The binder, a 94-residue minibinder, covered a largely hydrophobic surface formed by a loop and a neighboring helix on a DUF2993 domain-containing protein from Caldicellulosiruptor. All structures and binding outcomes described here were computed, and none was tested by experiment.

Target sequence: MGFMVFDVKEFVDILLKNVDIPDVVKKVEVNKNEVTVKIKPTTILPEIYLKFTITSVQNGFSILFDPSKSLIIYGFLFGKLKKEKVEGIQLFKDRLEIHPQKLLNVNLKGVKINKVEVNNDGKIEINFCCD

Starting binder sequence: MNKDEKKILKIYKEIRSLAKIMKKKGFPEDTVKRVKDYADELAGASEEDAETLEDIAIGITKFIDRAKTPDEQKKVAEQIIDLLQMGIDHLESQ

The predicted pose of the binder on its target:
């Protein structure tokens, strides 16, 4: 039995290194399990602050956002992602779900993710085993 | 405010006005067509801001097309109004 423990800040840093961040994103702040993203889309719109909450779902992560901000988030953050859907990443009206087991299955056999947990102190625990 | 920004401000106001109709009456076909036409005009309103304006136009069009229930249509209209109001307030405050 194996496990990893790391901060939500470390998770966000990893995500930012592995995705193309739109130029409109000016600042990313992490406070425990909450992430605030400042965007400045252009001189014709003001600075906009978007709040995300990192939490867990069964076997994965959920990045929650205010559904009343869906148009802005889709338009400036997620709508610029060009490629076809990625196995293990699913976008909803109020959240983005990331399922690490599906991501792993592409490149790594013999590892089963048993649990993903995110607490309110901004710690992530992932339990895994050989299968 | 420069020439492009004056054009953009005018288009923002037109889309906001049409979105207020959509919020109140759902999605009348003639109103939706006019919003999409203004969104296309917005996307071409400035070379300097072209990518952002295109993103706004695509977002508006996509969310209109995805809204299927009256409740979804009202919420989409509200989001369009809020976005355009932010842009109007920003341009007018400069």
């Amino acid at each position: 039995m194996g496990f990893m423990v790391f901060d939500v800040k470390e998770f966000v840093d990893i995500l930012l290194k592995n995705v193309d961040i739109p130029d409109v994103v000016k600042k990313v702040e992490v406070n425990k399990n909450e992430v605030t993203v400042k965007i400045k889309p252009t001189t014709i719109l003001p600075e906009i602050y978007l709040k995300f909450t990192i939490t867990s779902v069964q076997n994965g992560f959920s990045i929650l956002f205010d559904p009343s901000k869906s148009l802005i988030i889709y338009g400036f953050l997620f709508g610029k992602l060009k490629k076809e859907k990625v196995e293990g990443i699913q976008l909803f009206k109020d959240r983005l779900e990331i399922h690490p087991q599906k991501l792993l299955n592409v490149n790594l056999k013999g590892v089963k993710i048993n649990k993903v947990e995110v607490n309110n102190d901004g710690k992530i625990e992932i339990n895994f085993c050989c299968d | 405010m420069n020439k492009d920004e004056k054009k953009i401000l005018k288009i923002y106001k037109e889309i906001r006005s049409l979105a207020k109709i959509m919020k109140k009456k759902g999605f009348p076909e003639d109103t939706v067509k006019r919003v999409k036409d203004y969104a296309d005009e917005l996307a071409g309103a400035s070379e300097e801001d072209a990518e952002t304006l295109e993103d706004i136009a695509i977002g508006i069009t996509k969310f209109i097309d995805r809204a299927k229930t009256p409740d979804e249509q009202k919420k989409v209209a509200e989001q369009i109004i809020d976005l355009l109001q932010m842009g109007i307030d920003h341009l007018e405050s400069q």

The target loop ran from Pro41 to Pro46, and the target helix presented Ser70, Leu71, Tyr74 and Phe76. The binder faced them mainly with helices 3 and 4, while helix 1 reached the loop. Each variant carried one swap in the binder and was compared with the best design so far, initially the starting sequence.

For the G87A variant, the predicted binding affinity declined. Gly87, in binder helix 4, had only grazed target Ile44 and Leu45, and with alanine the complex could not be modelled reliably. There may have been too little room for a methyl group beside the loop.

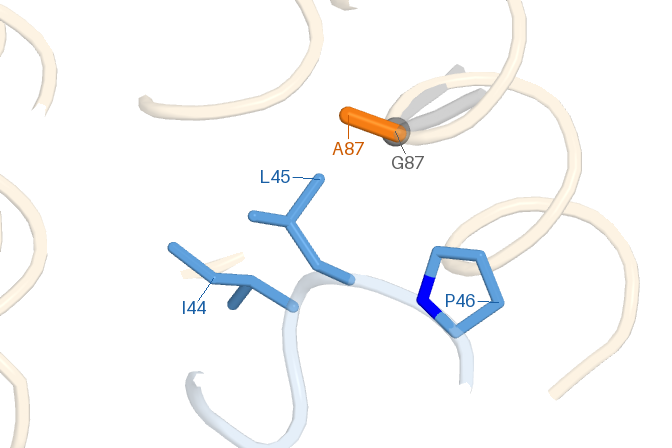
G87A laid onto the earlier pose, with the old side chain in gray, the new one in orange and target Ile44, Leu45 and Pro46 in blue. Throughout, dashed lines are the polar contacts of just the one model drawn; a bond that most other predictions lack is treated as absent in the text.

The Q79V variant lost predicted affinity. Gln79, in binder helix 4, had rested against target Ser68 and Leu71 and hydrogen-bonded to the backbone of Ser70 and Leu71. The short, nonpolar valine side chain cannot form such bonds, which may explain why no dependable binding mode emerged.

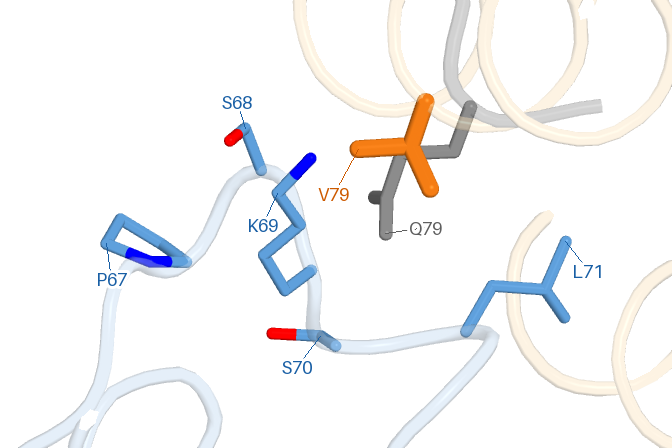
Q79V beside target residues Pro67 through Leu71.

Once E51R was introduced, the modelled interaction strengthened greatly, and this variant became the best design so far. Neither glutamate nor arginine at this position in binder helix 3 touched the target consistently, so direct contacts did not explain the gain. A longer-range effect of reversing the charge was one possibility.

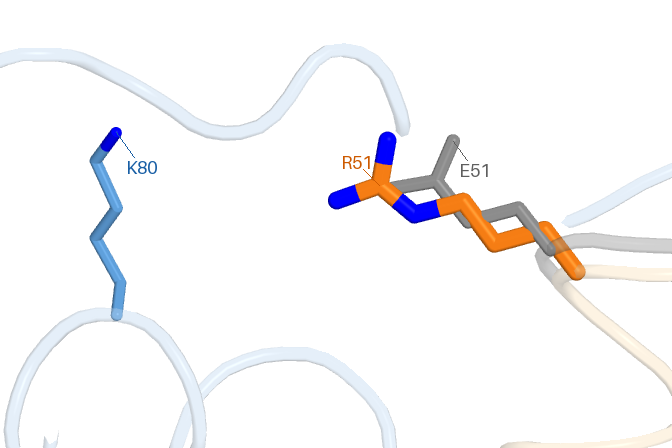
E51R shown with target Lys80.

For the F63A variant, the computed affinity fell sharply. Phe63, in binder helix 3, had lain against target Ser70, Leu71 and Tyr74. With alanine, the binder adopted a different pose in which this position met target Ile44, suggesting that the ring had helped anchor it on the target helix.

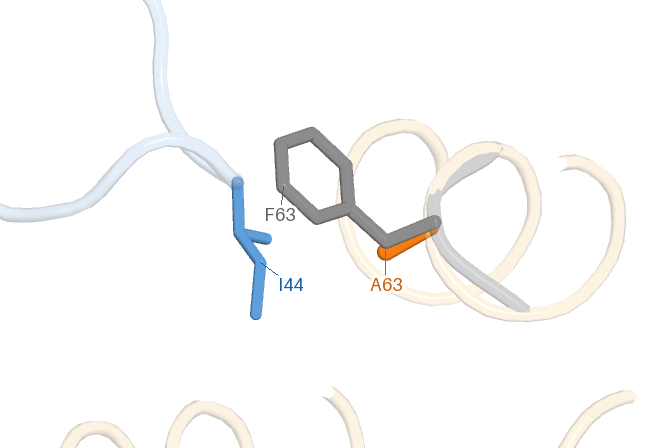
F63A near target Ile44, with the old binder laid onto the new pose.

The F63I variant suffered a large loss of predicted affinity. The packing of binder Phe63 on the target helix gave way to an uncertain placement of the whole binder. Isoleucine is hydrophobic, but its shorter, branched side chain probably could not replace a flat ring.

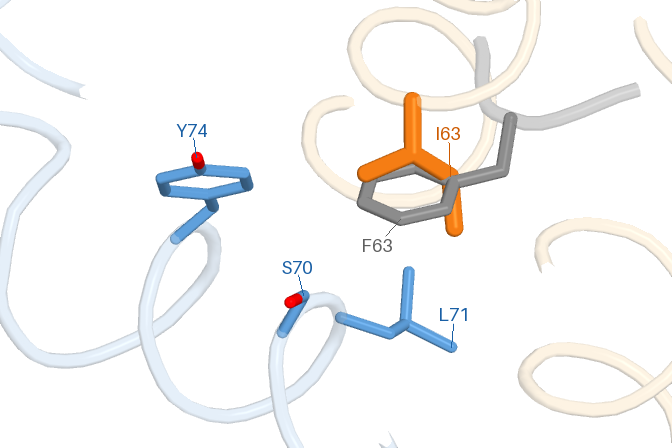
F63I with target Ser70, Leu71 and Tyr74.

Once F63L was introduced, the modelled interaction weakened markedly. Leucine suits a helix better than isoleucine does, yet it also yielded no reliable complex. The patch formed by target Ser70, Leu71 and Tyr74 appeared to need the size or shape of phenylalanine as well as its hydrophobicity.

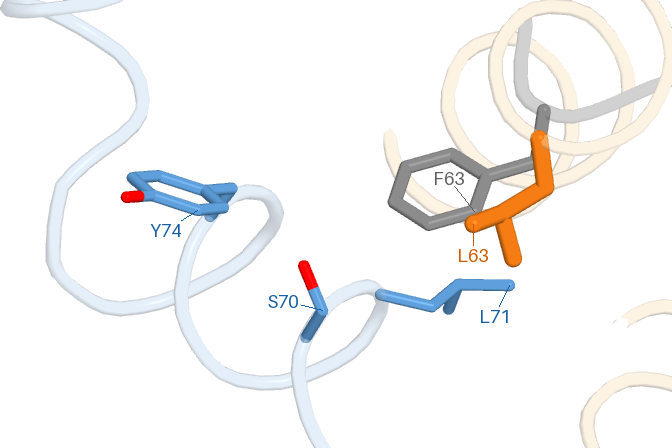
F63L with target Ser70, Leu71 and Tyr74.

For the M86E variant, the predicted affinity improved, and the swap was carried forward with E51R. Met86, in binder helix 4, had contacted target Pro46 and Ile48. Glutamate kept the Pro46 contact and formed a salt bridge with target Lys69, a charge pairing that plausibly outweighed the lost packing. Elsewhere, binder helix 3 gained contacts with target Gly75 and Phe78 while giving up some with Phe76.

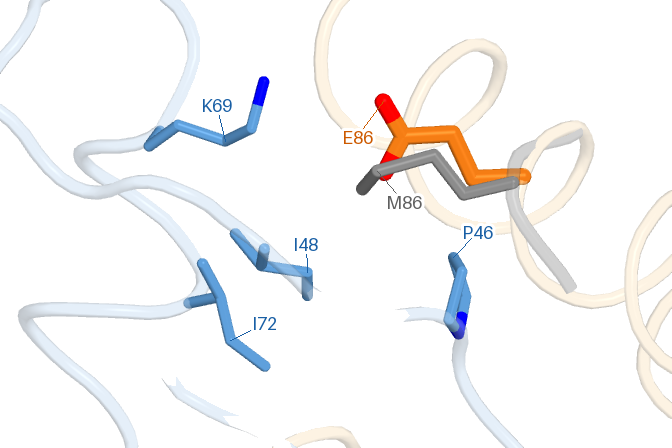
M86E among target Pro46, Ile48, Lys69 and Ile72.

The G59Y variant was predicted to lose a great deal of affinity. Gly59, in binder helix 3, had lightly brushed target Leu71 and Gly75. Tyrosine pressed against target Tyr74 and Gly75, but binder Asp55 lost contact with target Gly75 and Phe76, and binder Ile58 with target Phe78. The bulky ring probably kept the two helices from lying close together.

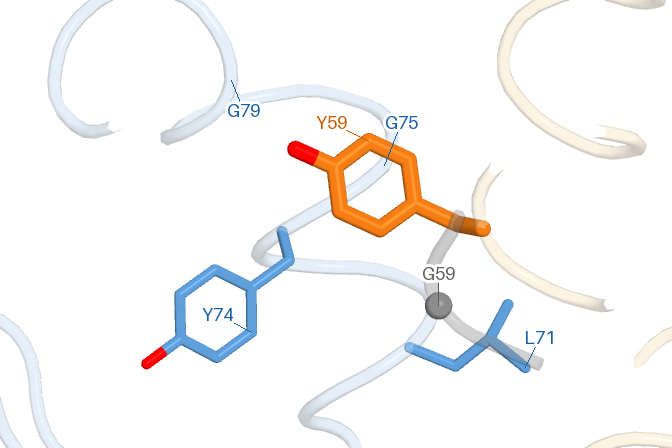
G59Y beside target Leu71, Tyr74, Gly75 and Gly79.

Once F63Y was introduced, the computed interaction weakened severely. Binder Phe63 by then touched target Lys93 as well as Ser70, Leu71 and Tyr74, whereas the tyrosine variant could not be placed with confidence. Tyrosine adds only a hydroxyl group, so the site may have been too tight or too nonpolar to accept it.

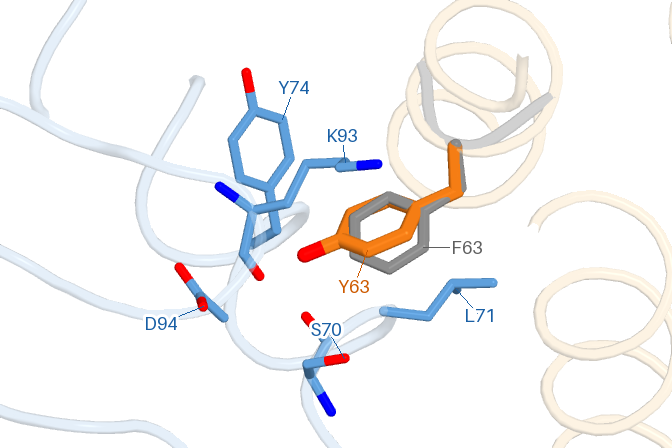
F63Y laid onto the earlier pose, with target Ser70, Leu71, Tyr74, Lys93 and Asp94.

For the D55A variant, the predicted affinity rose, and the swap joined E51R/M86E in the best design so far. Like the aspartate before it, Ala55 in binder helix 3 sat against target Gly75 and Phe76. Binder Arg51 and Thr52 now also reached target Phe76, and Thr52 met target Ile44, although a few contacts elsewhere lapsed. A small, uncharged side chain probably fitted this nonpolar surface better.

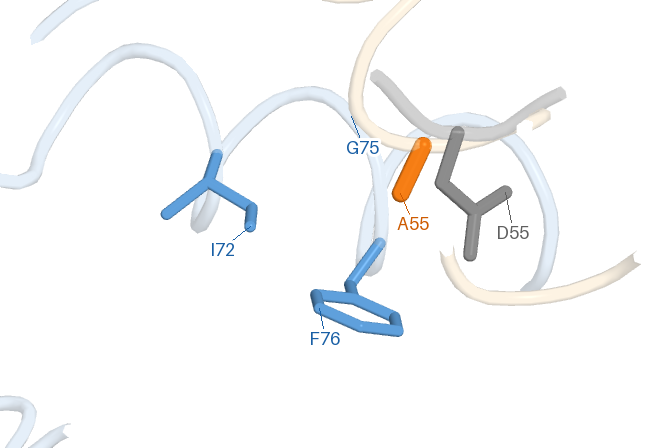
D55A facing target Ile72, Gly75 and Phe76.

The A55R variant lost affinity in the prediction. Arginine still touched target Gly75 and Phe76, but binder Arg51 and Thr52 came away from Phe76, as if the longer side chain crowded them out. New polar contacts elsewhere, including a salt bridge from binder Glu72 to target Lys93, evidently did not compensate.

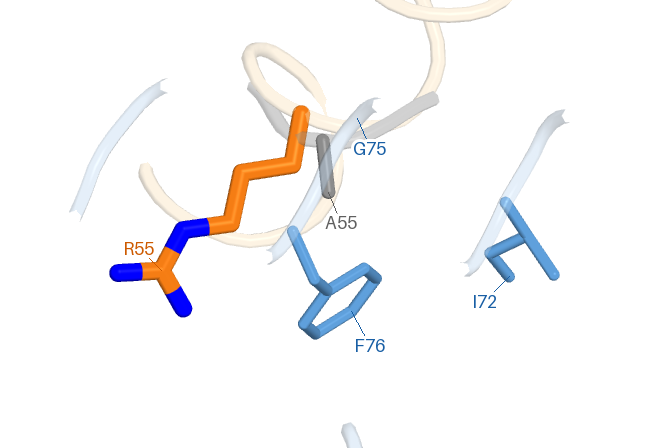
A55R facing target Ile72, Gly75 and Phe76.

Once E5R was introduced, the modelled interaction persisted at about the same strength. Glu5, in binder helix 1, had hydrogen-bonded to target Thr43. Arginine preserved that bond and added packing against target Thr43 and Ile44, but the extra contact brought no clear benefit, and the swap was not kept.

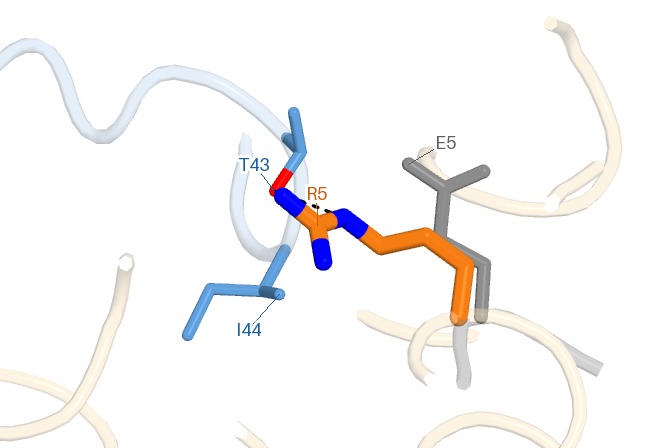
E5R next to target Thr43 and Ile44.

For the L91V variant, the computed affinity held roughly steady. Both leucine and valine, near the end of binder helix 4, contacted target Ile44, so the smaller hydrophobic group seemed sufficient. Binder His90 lost its hydrogen bond to the backbone of target Thr43, while binder Glu5 gained packing on that threonine. Leucine was retained.

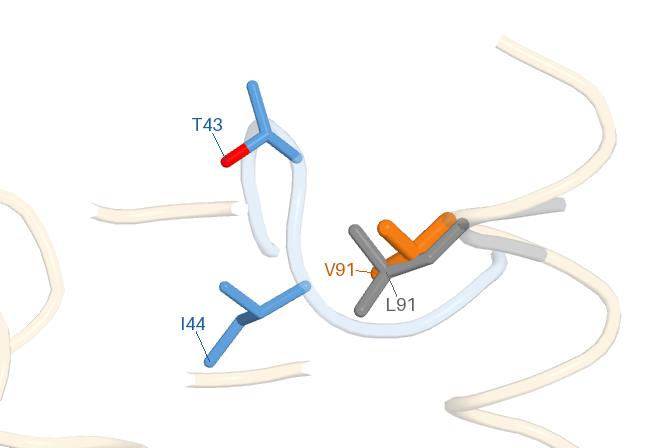
L91V next to target Thr43 and Ile44.

The E5S variant kept about the same predicted affinity and was not adopted. Serine scarcely reached target Thr43, and the hydrogen bond made by binder Glu5 disappeared, as did some contacts of binder His90 and Gln94 with that residue. Together with E5R, this suggested that binder position 5 contributed little.

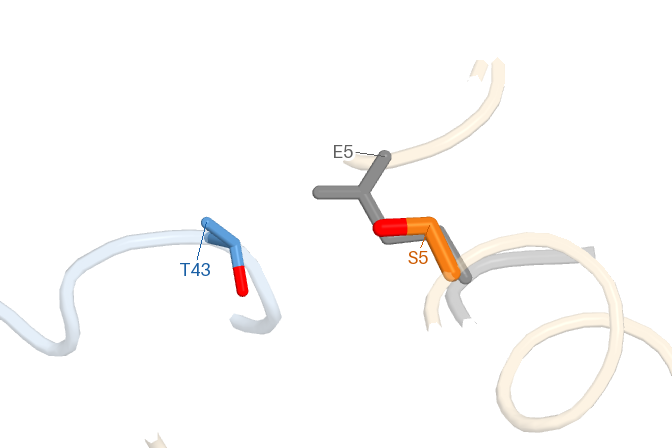
E5S next to target Thr43.

With I60M in place, the modelled interaction was essentially unaltered. Isoleucine and methionine in binder helix 3 each leaned on target Leu71, which apparently accepted either nonpolar shape. Binder Arg51 lost its contact with target Phe76 at no evident cost, and isoleucine stayed.

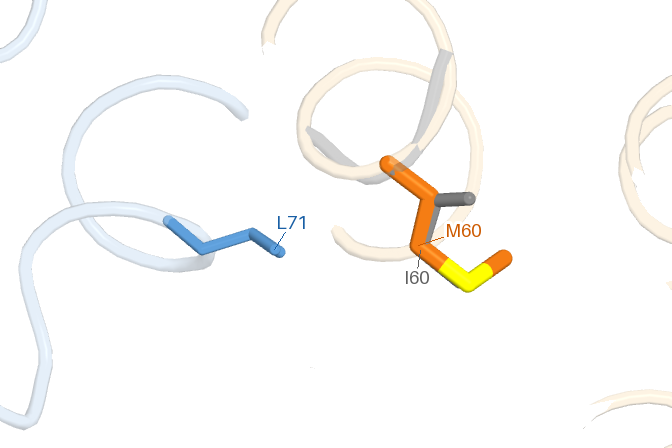
I60M against target Leu71.

For the A55I variant, the predicted affinity declined. Isoleucine added target Ile72 to the Gly75 and Phe76 contacts made by alanine, but binder Arg51 and Thr52 again parted from target Phe76, and Thr52 also left target Pro41. Because a charged and a nonpolar replacement both fell short of alanine, small size seemed to matter here.

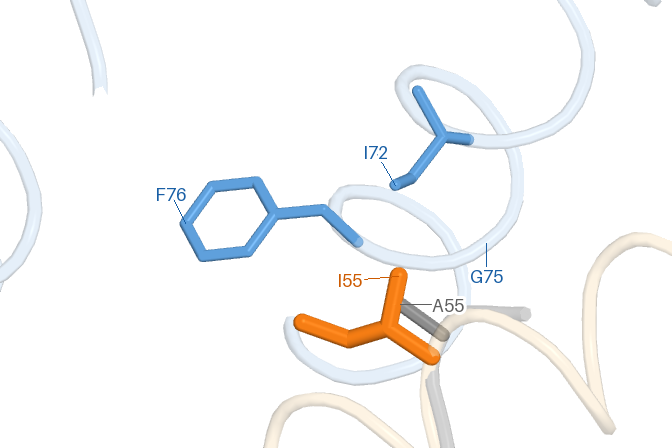
A55I facing target Ile72, Gly75 and Phe76.

The H90N variant roughly maintained its predicted affinity and was not carried forward. His90, in binder helix 4, had hydrogen-bonded to the backbone of target Thr43 and lain along the loop from Thr43 to Pro46. Asparagine packed only against target Leu45 and Pro46 but bonded to the backbone of both Thr43 and Leu45, which may have offset its smaller surface. Binder Arg51 also traded target Phe76 for a salt bridge with target Asp20.

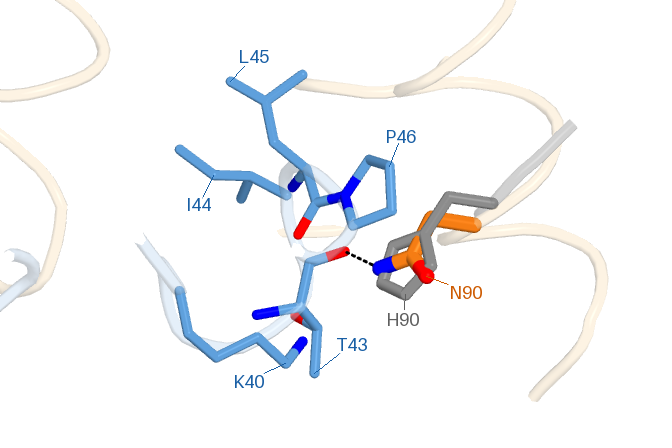
H90N with target Lys40 and Thr43 through Pro46.

Once H90F was introduced, the computed interaction weakened greatly. Whereas binder His90 had nestled against the target loop, phenylalanine gave no trustworthy pose. Its ring is somewhat larger and lacks the nitrogens that let histidine bond to the backbone, and either difference could have contributed.

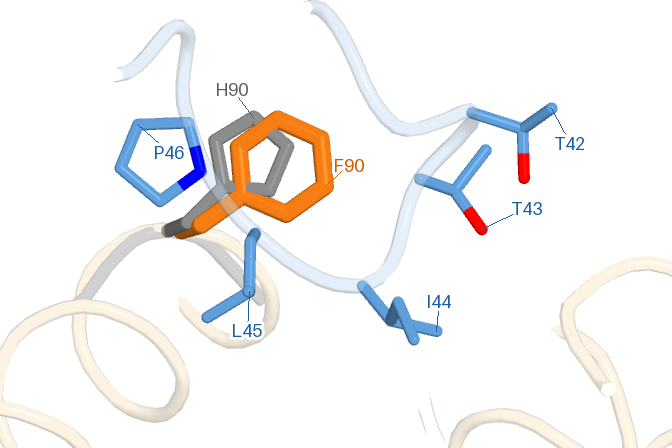
H90F laid onto the earlier pose, with target Thr42 through Pro46.

For the H90I variant, the predicted affinity dropped steeply. Isoleucine made no lasting contact with the target, and the binder shifted, losing the hydrogen bonds from its Glu5 and Tyr12 to target Thr43 and Ile44. With asparagine tolerated and both nonpolar replacements disfavored, hydrogen bonding to the loop backbone was the likely role of this position.

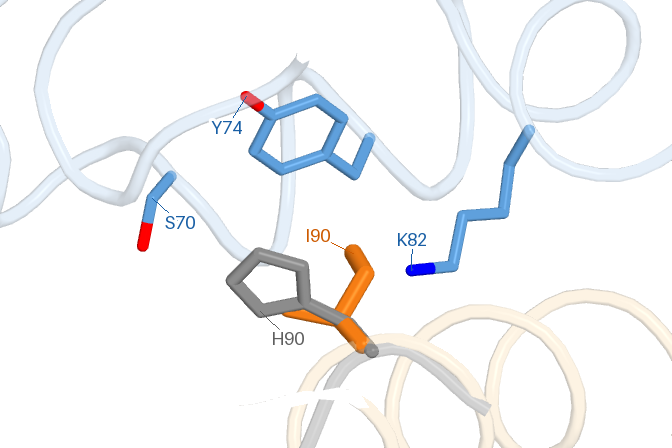
H90I with target Ser70, Tyr74 and Lys82, the old binder laid onto the new pose.

The best design overall was E51R/D55A/M86E. It had a confidently modelled interface and was predicted to bind far better than the starting design.

Final binder sequence: MNKDEKKILKIYKEIRSLAKIMKKKGFPEDTVKRVKDYADELAGASEEDARTLEAIAIGITKFIDRAKTPDEQKKVAEQIIDLLQEGIDHLESQ

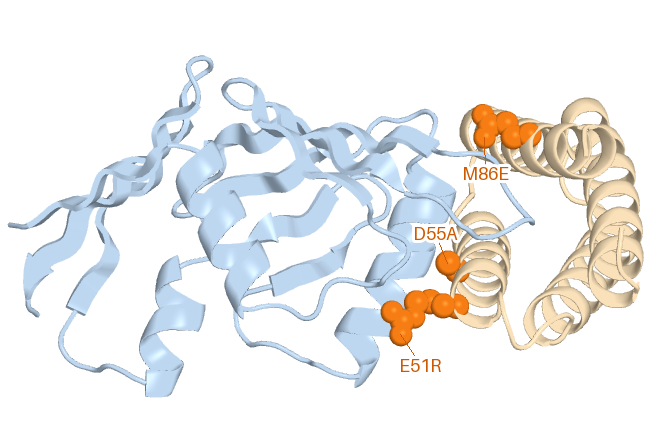
The final complex, with the target in pale blue, the binder in pale orange and the E51R/D55A/M86E side chains as orange spheres.

Along the target helix, the predictions favored phenylalanine at binder position 63, set against target Leu71 and Tyr74, and small residues where the surfaces came close: Ala55 and Gly59 of the binder opposite target Gly75. Beside the target loop, they likewise preferred glycine to alanine at binder position 87. The favored polar residues on the binder were Gln79 and either histidine or asparagine at 90, all bonding to target backbone, and Glu86 paired with target Lys69. Arginine was strongly preferred to glutamate at binder position 51, for reasons the contacts left open, while positions 5, 60 and 91 tolerated the swaps tried. The predictions argued against replacing binder Phe63, even with tyrosine, against adding bulk at 55, 59 or 87, and against nonpolar side chains at 79 or 90.